Side chains at the interface of a minibinder and a MarR regulator

The surface covered by the binder consisted mainly of a short helix, its flanking loops and the start of the next helix, together with the tip of the target's C-terminus. The target was a MarR family DNA-binding transcriptional regulator from Microbacterium, and the binder was a helical miniprotein of 74 residues.

Target sequence: MHGYSGPVTERADLIDRIRAAWASSMPEMDTSPIDVWGRLNRTSALATAQIERLLADSGVSRSEFDVLCALARMDRPLRASEVTAETMLSGAATTKLTTRLESVGLLRRERSDRDGRAVQLSLTDAGRAVVEREMPRALAHDERLLDGFSPADRDALAGLLARLLANAQREI

Starting binder: GDDDDDDEALLAKLQKIMLYYFRSFLYEHSDASKETKDELYDLYDDFDEAAEEGDGEAIAEAVEAFFKFLLRFV

This is the structural model for those sequences.
Amino acid sequence: MHGYSGPVTERADLIDRIRAAWASSMPEMDTSPIDVWGRLNRTSALATAQIERLLADSGVSRSEFDVLCALARMDRPLRASEVTAETMLSGAATTKLTTRLESVGLLRRERSDRDGRAVQLSLTDAGRAVVEREMPRALAHDERLLDGFSPADRDALAGLLARLLANAQREI
Amino acid sequence: GDDDDDDEALLAKLQKIMLYYFRSFLYEHSDASKETKDELYDLYDDFDEAAEEGDGEAIAEAVEAFFKFLLRFV
């Protein structure tokens, strides 16, 4: 039952089937990158959907939760551009999500007196309560997805993903 | 153009370009002073606000100021 001793009876997953179909229909095409990207994308989509369901009781999306977490971990008022910098959001998405979060009372906007032009965002008590309640639940969910990974496997995977992230950041 | 869809598409492309250089600067200059990073944040906020309002003149001014800032670090 704890099948981390080695792959003894692994069944083909969707990605294996996709590559097999390509090998049949276009045999000269090298589809080996799909082994990595297909699984990364599918896992990310599944994990996001699971977190969305987890957050449903708090009334926030995953992206809204990311905004609240950025404000919580920085623990000071942030410009909208700082929220964009601390998340994976575009500037347009940041504006949309922070406007909605303000409308439901989870963050507030203030003008900075330093130059009179900067609008700053901070958590309300309700917003902080969402982070405090949901962050441990999100971490527990993430830990369950890593069930069966040795500490060495987790370290190796994190390192490879960090290299991949660096490559992707250069290409944007 | 043939309608507002062309202008919207061009703005979306510009927004992607601005986000790219904004993130690239923060990555390349992670050790920059707070004052320098604050200037970048303010410049990006100006662009983002202009883009949200659809103010073409304000967009052009914000883009110019943003790239003049970046040129100081070439």

Nothing was measured experimentally; all structures and binding effects were computational predictions. Each variant was made from the incumbent, the best design so far, and compared with it. Below, residues numbered up to 74 belong to the binder and higher ones to the target.

The first variant was Y27T/D45Y. Binder Y27 had only grazed target Q169, whereas D45 had rested against R79 and S81 and hydrogen-bonded to the serine's backbone and side chain. The variant ranked far worse than the start, and its binding position could not be modelled reliably. A bulky ring probably could not reproduce the aspartate's hydrogen bonds, though the replacements were not separated.

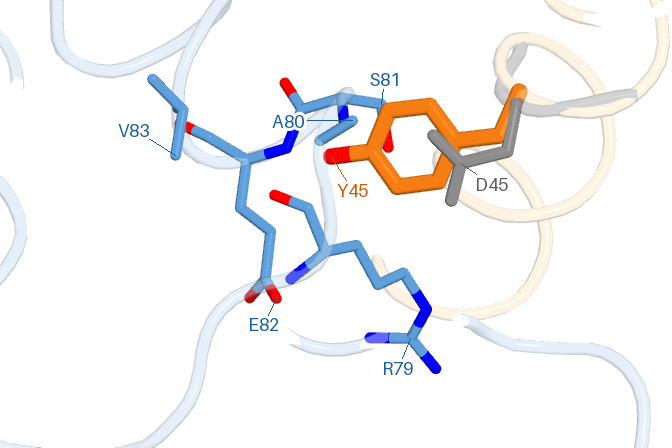
D45Y is laid onto the earlier design's pose near target R79, S81 and E82, with the old side chain gray, the new one orange and target residues blue. The close-ups each come from a single predicted structure, whose polar contacts are dashed; the description keeps to bonds found in a majority of the models.

Y41H changed a tyrosine in the binder's second helix that had lain against target R79, S81 and E82, its backbone hydrogen-bonded to S81. This replacement alone was predicted to impair binding severely. No trustworthy complex emerged, suggesting that a smaller, more polar ring could not cover the same surface.

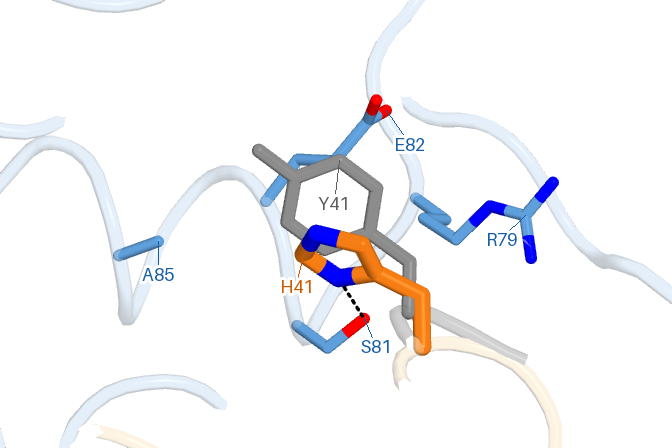
Y41H is shown with target R79, S81, E82 and A85.

Y41Q put a flexible amide in place of the same ring beside R79, S81 and E82. It scored far below the incumbent, with no dependable placement on the target. Since glutamine and histidine both retain the backbone needed for the hydrogen bond, the tyrosine side chain was probably what they lacked.

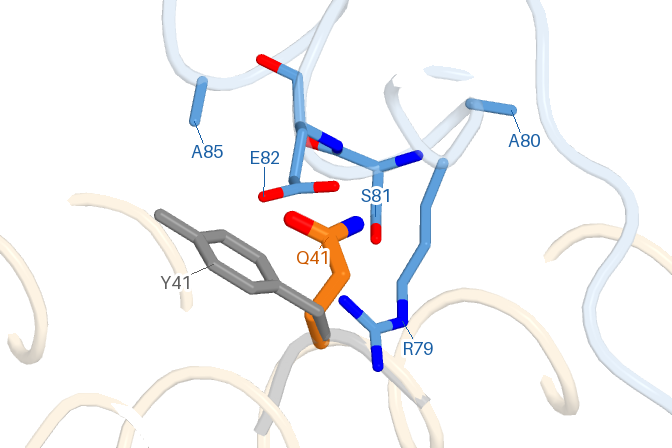
Y41Q is superimposed on the earlier design's pose beside target R79, S81, E82 and A85.

In R23L/E52D, the original arginine had hydrogen-bonded to the target backbone at T84, T87 and L89, while E52 had just brushed T95. The pair was predicted to be highly damaging and left the binding arrangement uncertain. Arginine can donate hydrogen bonds to carbonyls exposed at a helix end, and a leucine side chain cannot, which made R23L the likelier cause.

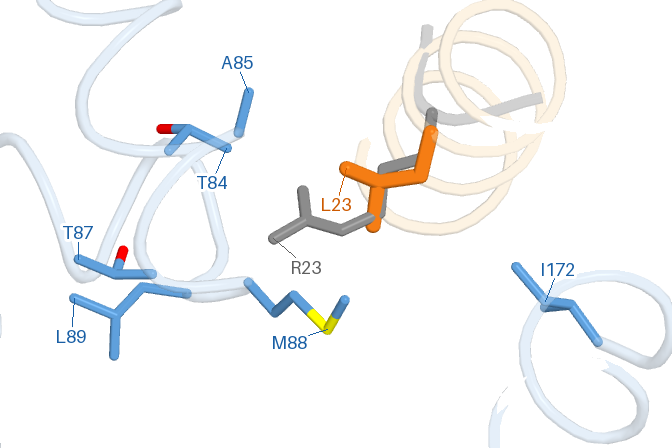
R23L appears among target T84, T87, M88 and L89.

F22L/D45Q replaced a ring that had covered target S81, T84 and A85, along with the aspartate bonded to S81. The modelled interface deteriorated sharply, and no new contacts could be assigned with confidence. Either the lost aromatic surface or the longer, uncharged side chain at 45 could have been responsible.

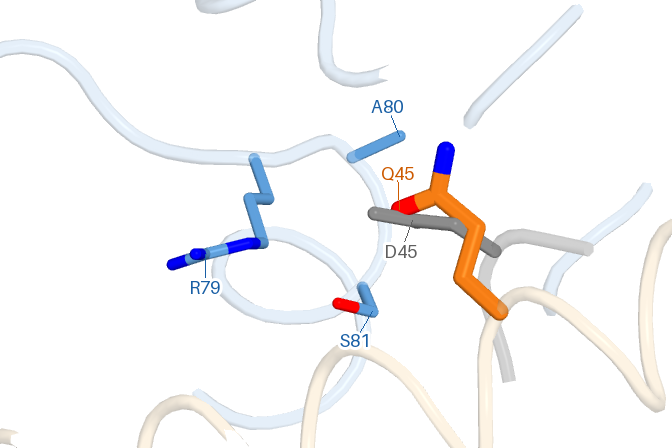
D45Q is drawn beside target R79, A80 and S81.

D38E/Y44T altered an aspartate that had formed a salt bridge with target R79, close to the like-charged E82, and a tyrosine that had touched S81. It ranked worse, so the starting design remained the incumbent. T44 still met S81, but E38 scarcely reached R79. The lost salt bridge was a plausible cause, although the smaller side chain at 44 may have contributed.

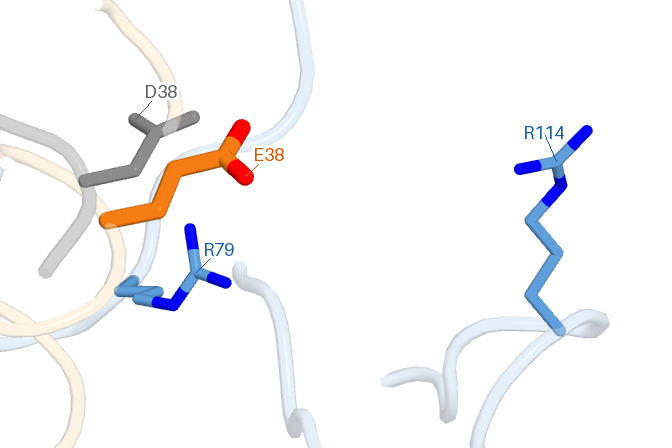
D38E is shown with target R79 and R114.

D48N removed the charge from a binder residue resting on target G91. The modelled interface improved, and this variant became the incumbent. N48 still touched G91, while binder Y44 gained packing against T84 and G91 and a hydrogen bond to the G91 backbone; D45 stopped packing against R79. The neutral amide may have let this part of the binder settle closer, since it costs less than a carboxylate to shield from water.

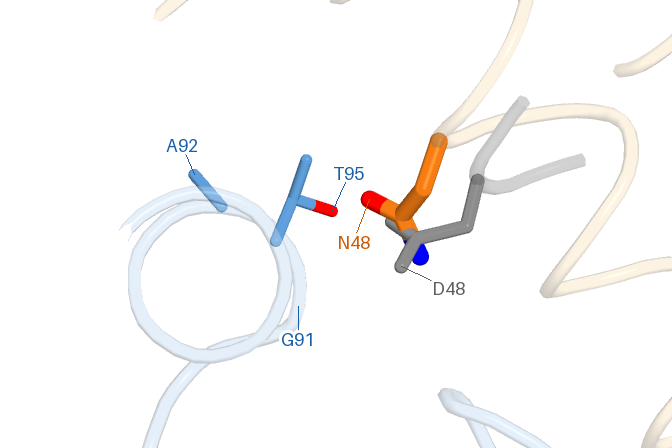
D48N appears next to target G91, A92 and T95.

Y41Q was then made with N48 in place, again replacing the ring against target R79, S81 and E82. It ranked far worse and gave no credible bound structure. The added contacts around G91 apparently could not make up for the tyrosine.

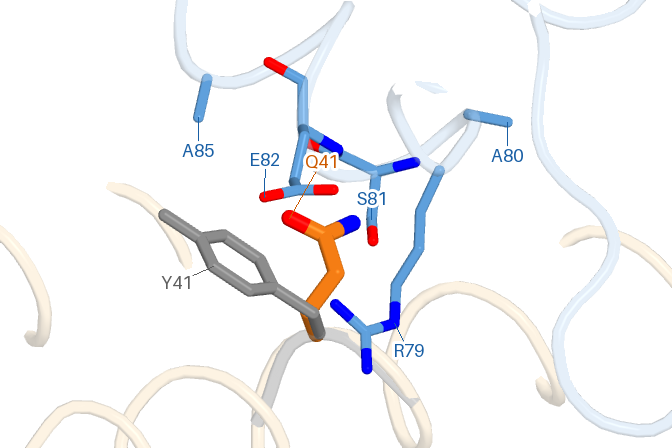
Y41Q is overlaid on the earlier design's pose near target R79, S81, E82 and A85.

Y20M replaced a tyrosine in the binder's first helix that had leaned on I172, the target's last residue. It was predicted to be tolerated, with no clear gain, and was not kept. Methionine also met I172, suggesting that a nonpolar contact there did not require a ring.

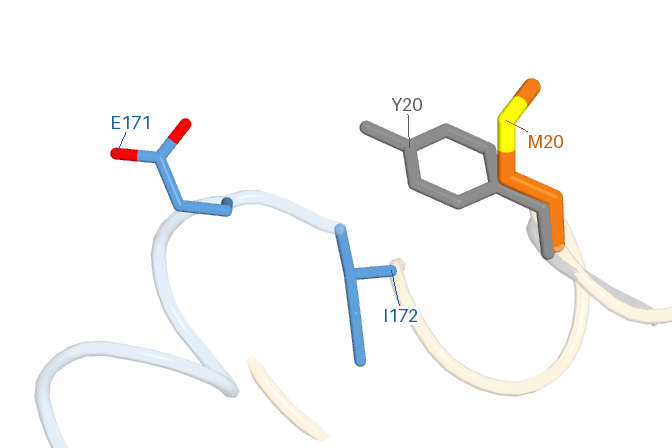
Y20M is shown beside target E171 and I172.

L19N/S24K changed a leucine that had touched target S90 and a serine with no consistent target contact. The pair was predicted to improve binding and was carried forward with D48N. N19 stayed against S90, and K24 reached I172. Binder R23 gained packing against T84, and L26 and Y41 against A85, while Y44 lost its packing with T84, and D45 with S81. Asparagine may have suited the polar serine better, and lysine's long hydrocarbon stem may have suited isoleucine, but neither replacement could be credited alone.

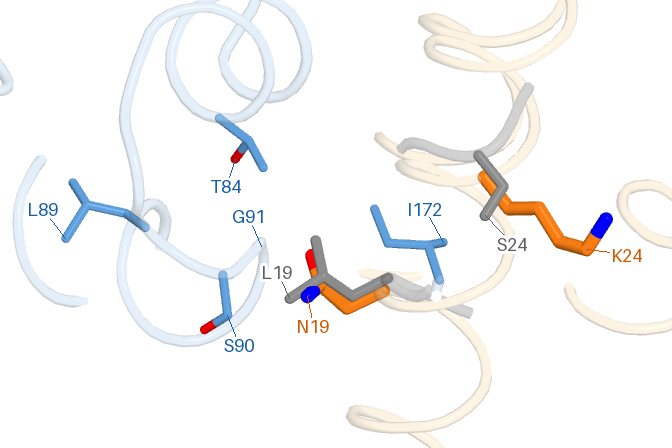
L19N and S24K are drawn with target T84, S90, G91 and I172.

In L40F/E52D, L40 had made no lasting contact with the target, and E52 by now rested on T95. The variant scored level with the incumbent, which was retained. F40 stayed out of the interface, D52 kept the T95 contact, and D45 regained packing against S81. This tolerance of E52D strengthened the case against R23L in the earlier pair.

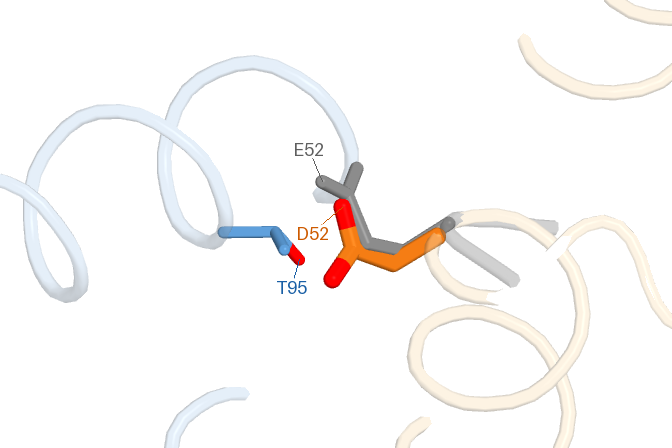
E52D is shown next to target T95.

L70V shortened a side chain in the binder's third helix that had no regular target partner. The ranking hardly moved, and the incumbent stood. Valine found no partner either, consistent with a position away from the interface.

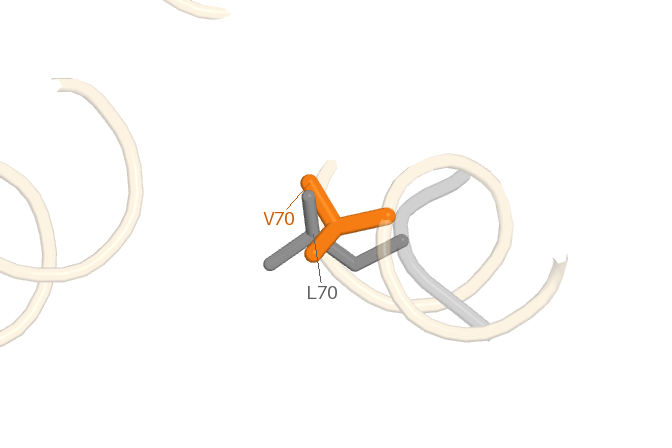
L70V is shown with no target residue near enough to draw.

K37L/L70V combined that replacement with another at a position lacking stable target contact. The modelled interface was essentially unchanged, and neither was kept. Neither new side chain engaged the target, so the lysine's charge seemed to matter little.

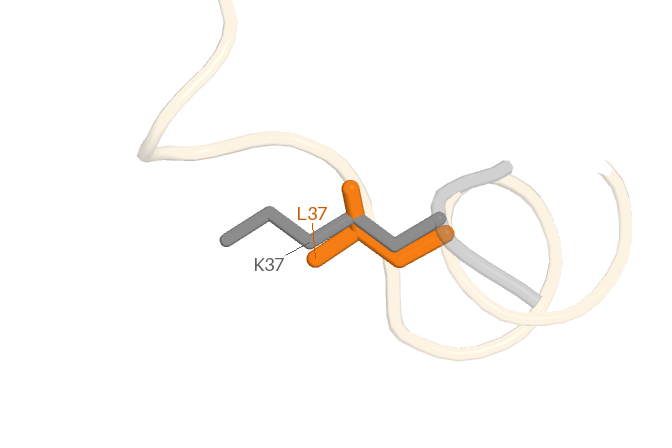
K37L appears without target residues, none being close enough to draw.

H29Q/E52D changed a binder loop residue that had not reliably met the target, plus the glutamate on T95. It ranked alongside the incumbent without displacing it. Q29 remained unengaged and D52 still touched T95, which apparently accepted either length of acid.

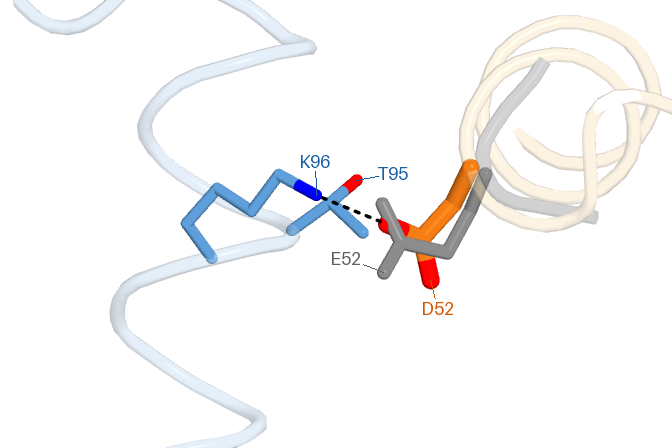
E52D is drawn with target T95 and K96.

Y27L/Y44F replaced one tyrosine lying on target Q169 and another that had touched S81 and G91 and hydrogen-bonded to the G91 backbone. The combination was predicted to be tolerated but was not adopted. L27 touched Q169 and I172, and F44 kept its packing without the hydrogen bond. Binder N19 now bonded to the G91 backbone, so the hydroxyl was either dispensable or compensated for.

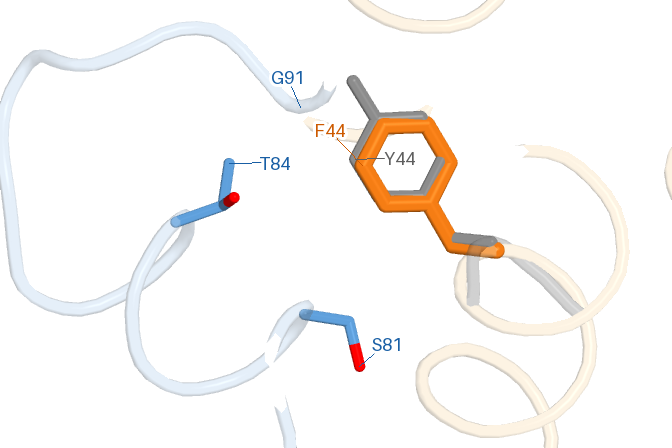
Y44F is shown against target S81, T84 and G91.

N19Q lengthened the amide resting on target S90 by one methylene. This variant scored below the incumbent and was dropped. Q19 kept the S90 contact and gained a hydrogen bond to the G91 backbone, but binder Y44 lost its own bond there and Y41 lost contact with A85. The longer side chain may have nudged the neighboring helix out of position.

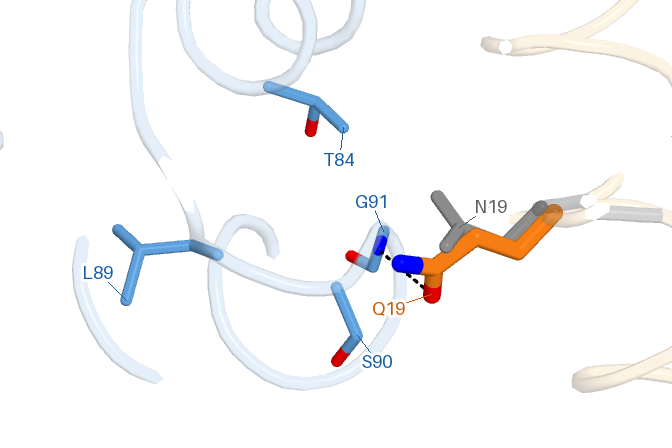
N19Q appears with target T84, L89, S90 and G91.

G1S/N19D changed the binder's first residue, which had no persistent target contact, and the same asparagine on S90. It scored about the same, leaving the incumbent in place. D19 touched S90 and hydrogen-bonded to the G91 backbone without the losses seen with glutamine. Length may therefore have mattered more than charge here, and the extra hydrogen bond brought no evident gain.

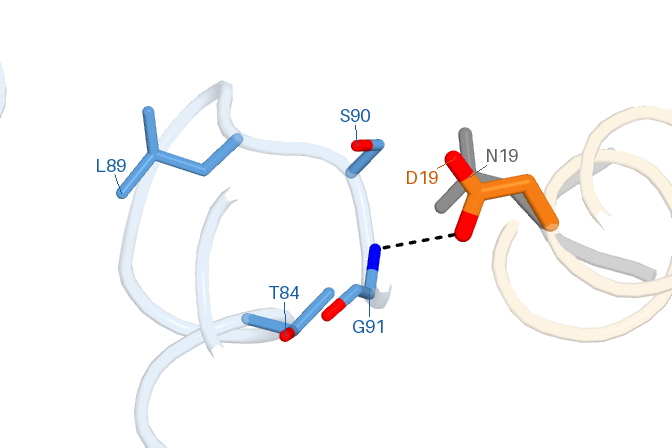
N19D is shown near target T84, L89, S90 and G91.

The best design overall was L19N/S24K/D48N, which ranked far better than the start and had a confidently predicted interface.

Final binder: GDDDDDDEALLAKLQKIMNYYFRKFLYEHSDASKETKDELYDLYDDFNEAAEEGDGEAIAEAVEAFFKFLLRFV

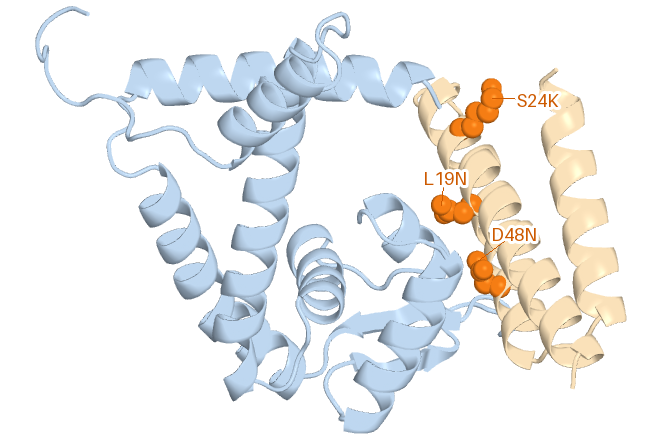
The whole final complex is shown with the target pale blue, the binder pale orange and the side chains that differ from the start as orange spheres.

The predictions favored a binder that covered the target's short helix, around S81 to A85, with aromatic rings and met its exposed backbone with polar side chains. Binder Y41 had the clearest support, since histidine and glutamine were each very damaging alone. F22, R23 bonded to the target backbone, and D45 bonded to S81 also appeared worth preserving, though that evidence came from paired replacements. Binder aspartates matched the target's arginines, with D38 and D42 at R79 and D46 at R117.

Near target S90 and G91, the models preferred neutral asparagine to aspartate at binder position 48. They accepted asparagine or aspartate at 19 and either tyrosine or phenylalanine at 44, while K24 against target I172 was favored together with N19. Positions 20, 27 and 52 tolerated the replacements tried, and changes away from the interface offered nothing. The predictions argued against shrinking the central rings, removing the arginine at 23, or lengthening the short polar side chain at 19 and probably those at 38 and 45.